Designing a minibinder against a Brevibacillus vancomycin resistance protein

The target is a vancomycin resistance protein from Brevibacillus, or possibly one domain of it.

Target sequence: MTALLFSGWTHALSVPAFALDTAELSLTEQREAFLDKMDIKDKDVLGFYHTTMKDSTDARKHNIKKAMKKINNEKIAPQAVFSYNKEVGNSNLEEDGWKQAGVILNGQLTDDFGGGICQVSSTLYNATAEAGMTIVERHNHSKSVGYVPAGQDATVAFGVLDFQFQNPYDFPVKVKAKTYKDSDVVIAIVRA

Starting binder, a helical chain of 63 residues: MSEAEKEMLKLIKDGKSPQEISSILSKKFSYKELKKAQKELFKKSKEDIEELLRKIEKYGIPQ

This is the structural model for those sequences.
């Protein structure tokens, strides 16, 4: 099974991934484990990405889970454009169930409604980029945002900045978005 | 220039973050109005508007 991979890491090379932590799954193994949890066949996956909200406040986790539920199972027909802001809605509205979550504004830590939704859009962007989606609108920071590598974010603000992609394939695709263990933020783009 | 476009430009020039602009304007204008305003602003001077937004985000929200 995988015994050759574990033993194959050893003598010829000091492969950092093997030497780092035998209890820690590789990125490939993490992907396979999440896809199994999501009941998604590997052959149907076009793109995959996950981030963590492990250290987020409860308010931020709430907003992340809310945004994930809104995009989950969204089907994008051939040549159709997905709009993150259309699907998630106006996260500025407490009356819609969005919570204040800590953000940095003008160099000061503040709370704002819908804090965390840019982590979701950034996770979605990386999955859609791997899936070969055509990027229609994307806005990123020059600095690291903390949950994705620098330059790999997709920043959103309702009515001002959106994340949009187009399905370039001749078949429909679907967004699969799930959270696990109050920590894992997992998105796959699948053949529908 | 629509009222949404005028107000959006003013808030950008005042140094407001995209999130602050979104919070203020989305309570006054519909999504359709804001999307149209945003598209018109970016059409007029895409490079200048994106530069202004990047400067604002330098001190804005890590999301």
């Amino acid at each position: 099974m995988t015994a050759l991979l574990f033993s194959g890491w050893t003598h010829a090379l000091s492969v950092p991934a093997f030497a780092l932590d035998t209890a820690e799954l590789s990125l490939t193994e993490q992907r396979e484990a999440f896809l199994d949890k999501m009941d998604i066949k590997d052959k149907d996956v076009l793109g995959f990405y996950h981030t963590t909200m492990k250290d987020s406040t409860d308010a931020r986790k709430h907003n992340i889970k809310k945004a994930m539920k809104k995009i989950n199972n969204e089907k994008i027909a051939p040549q159709a454009v997905f709009s993150y802001n259309k699907e998630v809605g106006n996260s500025n509205l407490e009356e819609d169930g969005w919570k204040q979550a800590g953000v940095i504004l003008n160099g000061q830590l503040t709370d704002d409604f819908g804090g965390g939704i840019c982590q979701v859009s950034s996770t979605l962007y990386n999955a859609t980029a791997e899936a070969g989606m055509t990027i229609v609108e994307r806005h990123n920071h020059s600095k690291s945002v903390g949950y994705v590598p620098a330059g790999q974010d997709a920043t959103v603000a309702f009515g001002v900045l959106d994340f949009q992609f187009q399905n370039p394939y001749d078949f429909p695709v679907k967004v699969k978005a799930k959270t696990y263990k109050d920590s894992d933020v997992v998105i796959a783009i699948v053949r529908a | 220039m629509s009222e949404a476009e005028k107000e959006m430009l003013k808030l950008i020039k005042d140094g407001k973050s995209p999130q602050e602009i979104s919070s203020i304007l989305s309570k006054k204008f519909s999504y359709k109005e804001l999307k149209k305003a945003q598209k018109e602003l970016f059409k007029k001077s895409k490079e200048d508007i994106e530069e202004l937004l990047r400067k604002i985000e330098k001190y804005g929200i890590p999301q």

The target's site is mostly loops, including Asn90 to Leu93, His139 to Ser142 and Ala157 to Asp162, bordered by helix and strand residues such as Asn85, Ile104 and Glu137. All structures are computed, and every change in binding is a prediction rather than a measurement. Each variant is built on the running best and compared with it. Mutations are always in the binder, and residues numbered above 63 are always the target's.

The first variant is Y31R/L34I/L53V. In helix 3, Tyr31 rests against Asn85, Phe158 and Gly159 and hydrogen-bonds to Asp162, while Leu34 lies on Gly159. Leu53, in helix 4, grazes Leu161. The combination is predicted to be very harmful, and no reliable bound structure emerges. Arginine may be a poor substitute for a ring beside Phe158, though any of the three could be responsible.

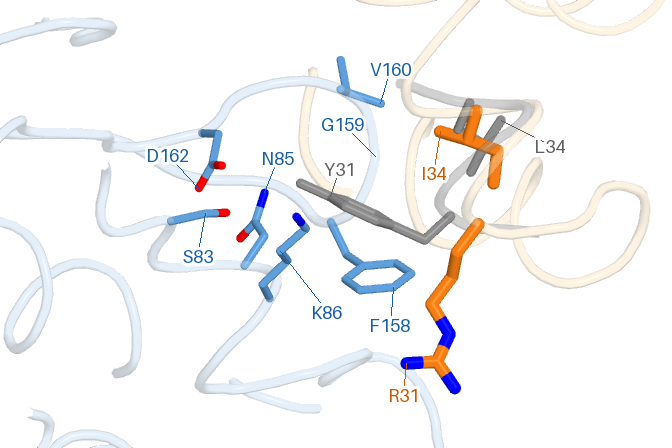
Y31R/L34I laid onto the earlier pose near target Asn85, Phe158 and Gly159, with old side chains gray, new ones orange and target residues blue. Only one of the repeated predictions is pictured each time, with dashes for its possible hydrogen bonds; only those that persist from model to model count as bonds in the text.

I21V/Y31L/K58E also replaces Tyr31, along with Ile21, which meets Val160 from helix 2, and Lys58, which has no lasting target contact. This is predicted to be very helpful, and it becomes the running best. Val21 still meets Val160. Leu31 gives up Gly159 and Asp162 but fits against Asn85, Lys86 and Phe158. Elsewhere, Ile56 gains His139, Pro62 gains His141 and Gln38 bonds to the Val160 backbone, while Gln19, Glu20 and Tyr59 lose contacts. The smaller leucine may let the binder settle differently, although its effect is not isolated.

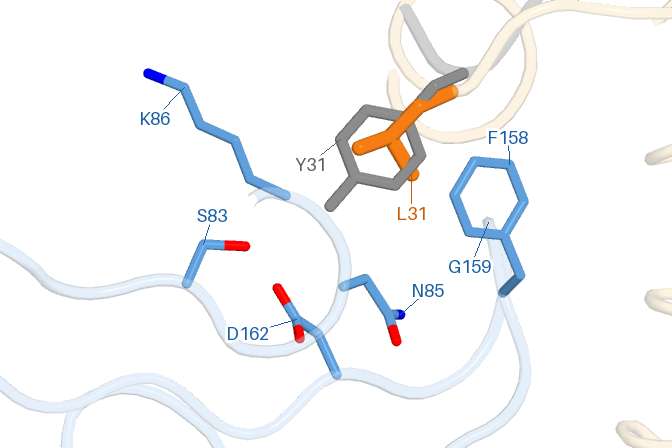
Y31L beside target Asn85, Lys86 and Phe158.

D14S/V21I/L31Y/I56A restores the original residues at 21 and 31, where valine and leucine make the contacts just described. Asp14 is off the interface, while Ile56 nestles among His139, His141 and Leu161. The prediction is strongly harmful. Tyr31 trades Lys86 for Gly159, and Ala56 loses touch with the target, so both the reversal and the lost hydrophobic packing are plausible causes.

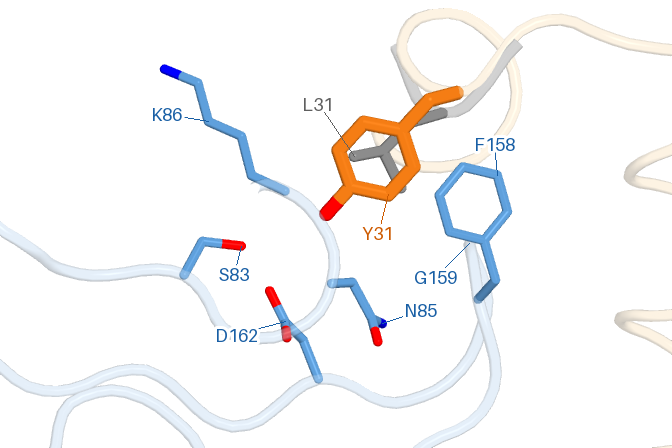
L31Y beside target Asn85, Phe158 and Gly159.

In L52G/E57S/G60P, the outgoing Leu52 brushes Val160, and Glu57 lies against His141 while hydrogen-bonding to Ser142 and its backbone. Gly60, in the binder's tail, skims Ile104, Leu105 and His141. These mutations are predicted to be very harmful, leaving the binder's placement uncertain. Glycine could weaken helix 4, serine may not reach Ser142, and proline restricts the tail's backbone.

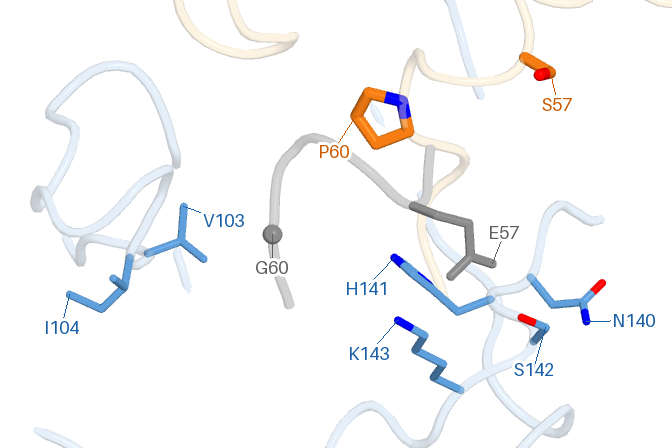
G60P/E57S laid onto the earlier pose near target Ile104, His141 and Ser142.

S23L/L34W/P62W enlarges three residues. Ser23 sits at the edge of Asn92 and Asp112, Leu34 covers Gly159, and Pro62 touches Cys118, His141 and Val145. A strongly harmful effect is predicted, with no dependable model of the complex. Two tryptophans in already occupied spaces may simply be too bulky.

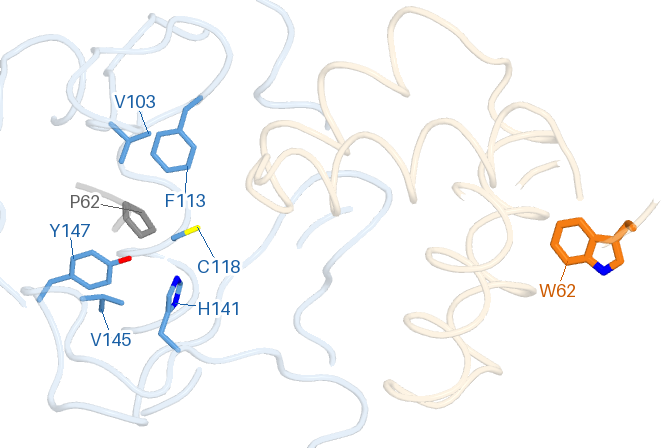
P62W laid onto the earlier pose near target Cys118, His141 and Val145.

L53M/E58I/I61M changes Leu53, which lightly touches His139 and Leu161, the noncontacting Glu58, and Ile61, which leans on Val145. The set is predicted to be very harmful. Met53 reaches Leu161 and Met61 finds Ile104, but the binder shifts and Glu57 loses both His141 and Ser142. The new hydrophobic contacts apparently do not make up for that.

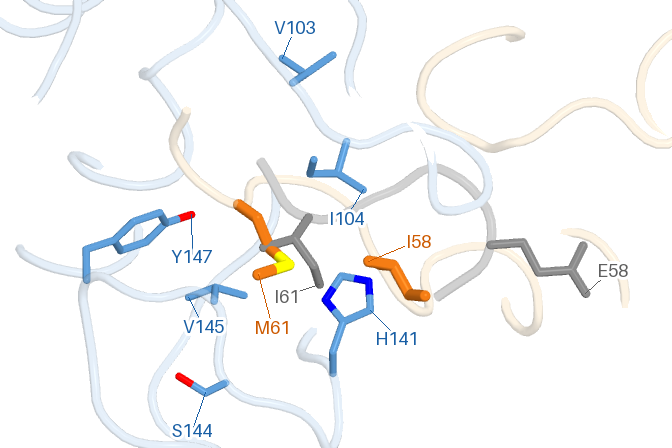
I61M/E58I near target Ile104, His141 and Val145.

L31I/K35L/E58Q alters Leu31 beside Phe158, Lys35, which forms a salt bridge with Glu137, and Glu58 again. It is predicted to be highly harmful, and no trustworthy pose results. Leucine cannot form that salt bridge, and isoleucine, which branches closer to the backbone, may fit poorly at 31.

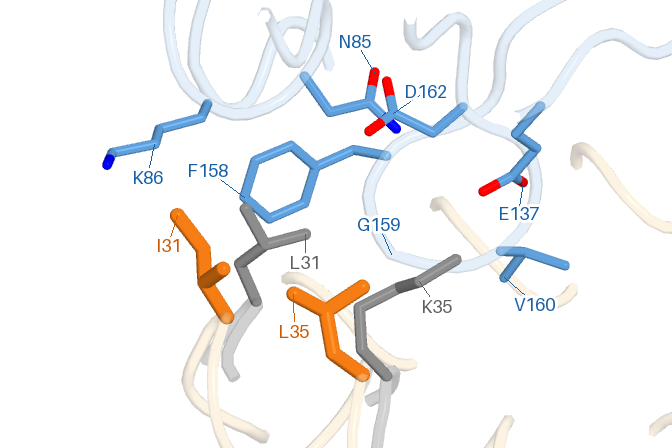
L31I/K35L laid onto the earlier pose near target Asn85, Glu137 and Phe158.

I56A/E57Q/G60D replaces the three residues around His141: the well-packed Ile56, the hydrogen-bonding Glu57 and the lightly touching Gly60. The predicted effect is harmful, though less severely so. Ala56 has no stable contact, Gln57 keeps His141 without bonding to Ser142, and Asp60 only grazes Leu105 and Lys143. New bonds from Gln38 to Glu137 and from the Arg54 backbone to Ser142 may soften the loss.

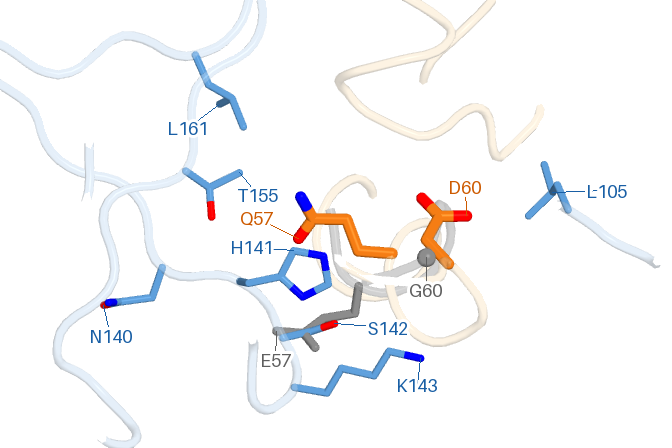
E57Q/G60D near target His141, Ser142 and Lys143.

K13R/K35R/Q38K/F42M changes two residues with no persistent contact, Lys13 and Phe42, plus Lys35, paired with Glu137, and Gln38, bonded to the Val160 backbone. Together they are predicted to be helpful, and all four carry forward into the running best. Lys38 keeps the backbone bond, lies against Val160 and takes over Glu137. Arg35 now forms a salt bridge with Asp162 and a hydrogen bond to Ser83. Arg13 and Met42 stay clear of the target, so the likeliest explanation is that each of the two target acids now has a positive partner.

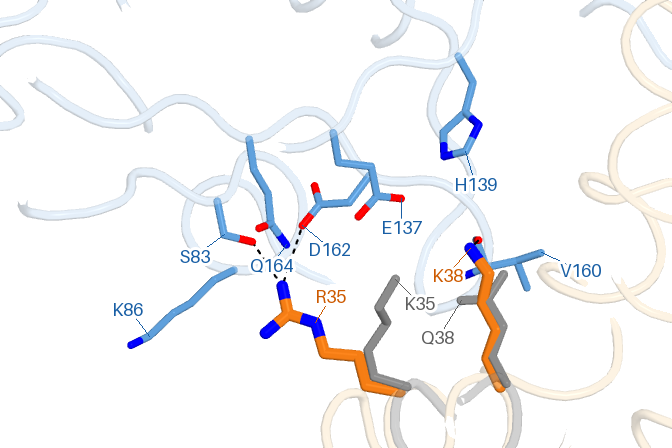
K35R/Q38K with target Ser83, Glu137, Val160 and Asp162.

S23V/L34R/L53F/I56F revisits Ser23 near Asn92, Leu34 on Gly159, and Leu53 and Ile56 by His139 and Leu161. The result is predicted to be very harmful, with no convincing bound arrangement. Two phenylalanines may crowd one patch, and arginine puts a charge where leucine provides close nonpolar packing.

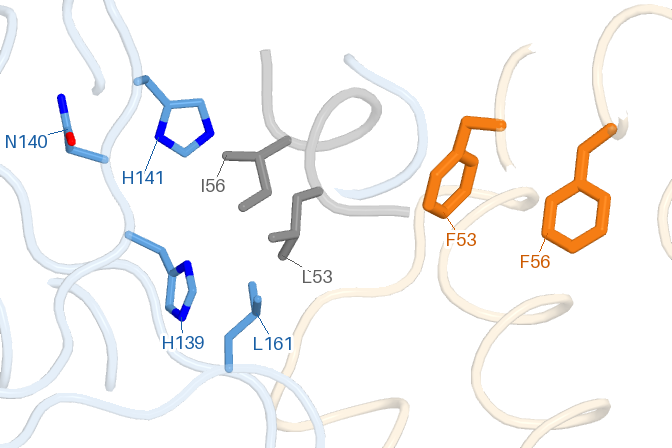
I56F/L53F laid onto the earlier pose near target His139, His141 and Leu161.

E57M/Y59R/Q63L removes Glu57, the partner of His141 and Ser142, along with Tyr59, which skims Ile104 and Leu105, and the free terminal Gln63. This is predicted to be strongly harmful. The binder moves: Met57 meets Val160, Arg59 pairs with Asp112, and Leu63 lies along Gly102 to Ile104. Ile56 loses all its packing, suggesting that the new contacts come at the expense of better ones.

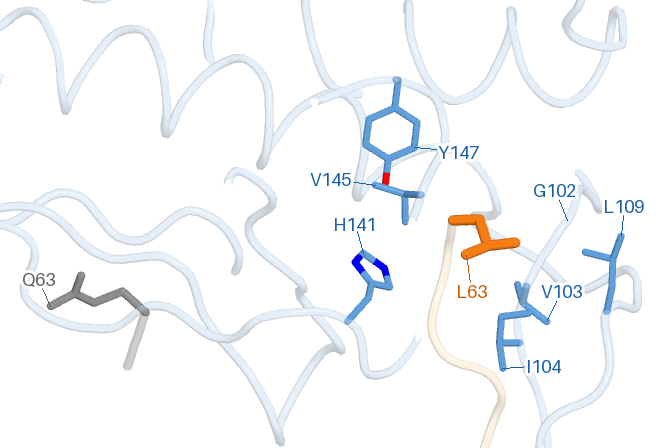
Q63L near target Gly102, Val103 and Ile104, with the old binder laid onto the new pose.

S23K/E57M/Q63L combines the same mutations of Glu57 and Gln63 with one at Ser23, on the fringe of Asn92 and Asp112. Again the prediction is very harmful. Lys23 gains a salt bridge with Asp112, Met57 touches His141 and Leu63 touches Val103. However, the Ser142 bonds are gone and Ile56 leaves both histidines, which probably outweighs those gains.

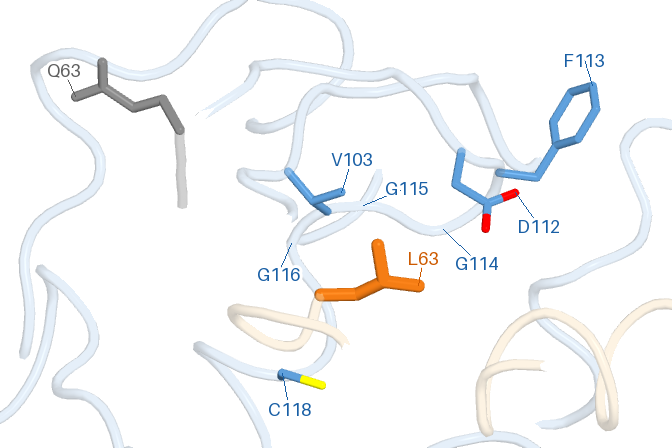
Q63L near target Val103, with the old binder laid onto the new pose.

K38Q/I56A/G60D takes away the lysine paired with Glu137, shortens Ile56 at the histidines and replaces Gly60 near Ile104 and His141. It is predicted to be highly harmful. In a shifted pose, Asp60 pairs with the target's Arg60 and meets Tyr147, while Ala56 makes only a backbone bond to Ser142. Gln38 keeps Val160, but Arg35 leaves Asp162 for Glu137. Losing both the double charge pairing and the Ile56 packing is the likely cost.

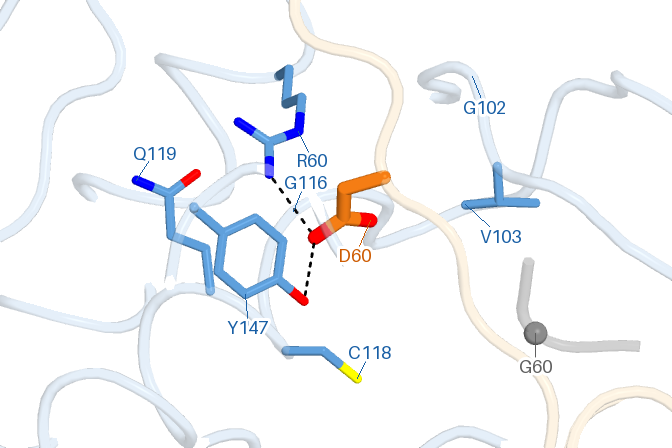
G60D near target Arg60 and Tyr147, with the old binder laid onto the new pose.

L53F/E57M/Q63L mutates Leu53, at the edge of His139 and Leu161, together with the Ser142-bonded Glu57 and the free Gln63. A very harmful change is predicted. Phe53 just reaches Val160, Leu63 meets Ile104 and Pro62 loses Val145. Met57 touches Ser142 without hydrogen bonding, a plausible weakness, although E57M is never tested apart from Q63L.

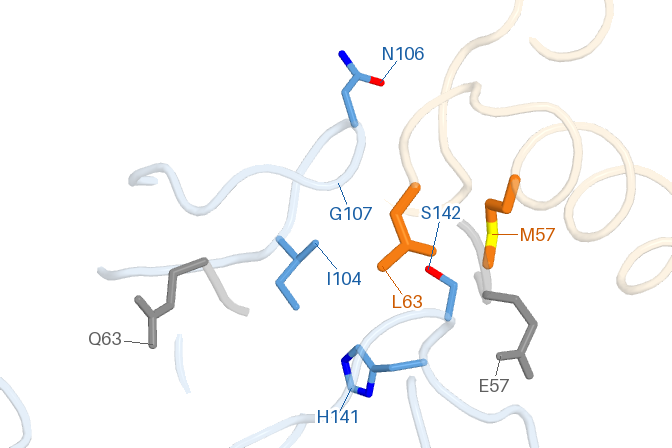
Q63L/E57M near target Ile104, His141 and Ser142, with the old binder laid onto the new pose.

M8T/P18F/S22L changes Met8, away from the target, Pro18, which rests on Leu161, and Ser22, which hydrogen-bonds to Asn92 and the Phe158 backbone while touching Ala157 and Val160. The trio is predicted to be very harmful, and the binder cannot be placed with confidence. Leucine lacks serine's hydroxyl, and both larger side chains may crowd the target's loop.

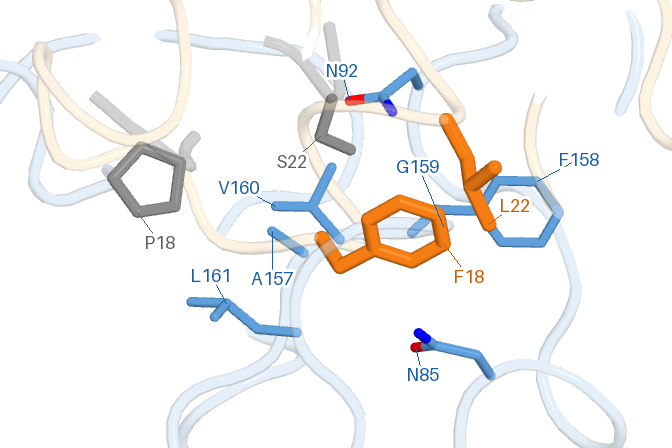
S22L/P18F laid onto the earlier pose near target Asn92, Phe158 and Leu161.

The best design overall carries K13R/I21V/Y31L/K35R/Q38K/F42M/K58E. It has a confidently modelled interface and is predicted to bind far better than the starting binder.

Its sequence: MSEAEKEMLKLIRDGKSPQEVSSILSKKFSLKELRKAKKELMKKSKEDIEELLRKIEEYGIPQ

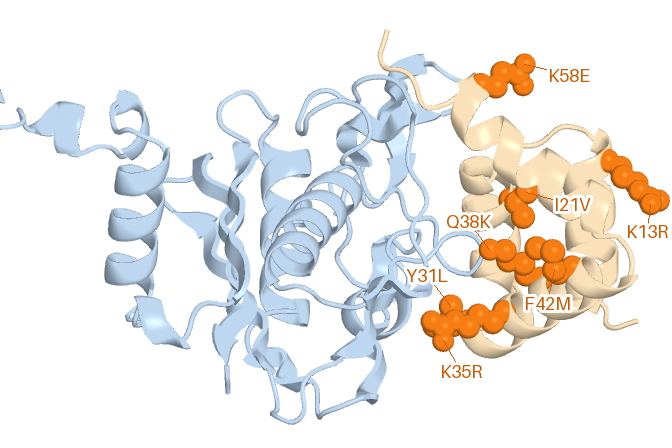
The final complex, with the target pale blue, the binder pale orange and side chains that differ from the start as orange spheres.

The predictions favor a binder that surrounds the target's Ala157 to Asp162 loop with modestly sized nonpolar side chains: Pro18 on Leu161, Val21 on Val160, Leu31 by Phe158 and Leu34 on Gly159. Small hydroxyl-bearing residues, Ser22 and Ser26, supply hydrogen bonds around Asn90 and Asn92. Long positive side chains, Arg35 and Lys38, answer Asp162 and Glu137. At the histidine loop, the favored pair is Ile56 for packing and Glu57 for bonding to Ser142, with Pro62 resting on nearby Val145.

The same predictions argue against bulky replacements at 18, 22, 34, 56 and 62, alanine at 56, removing the charges at 35, 38 and 57, and adding tail contacts that displace helix 4. Because every variant carries several mutations, these preferences are inferences from combinations, and no single residue's contribution is established.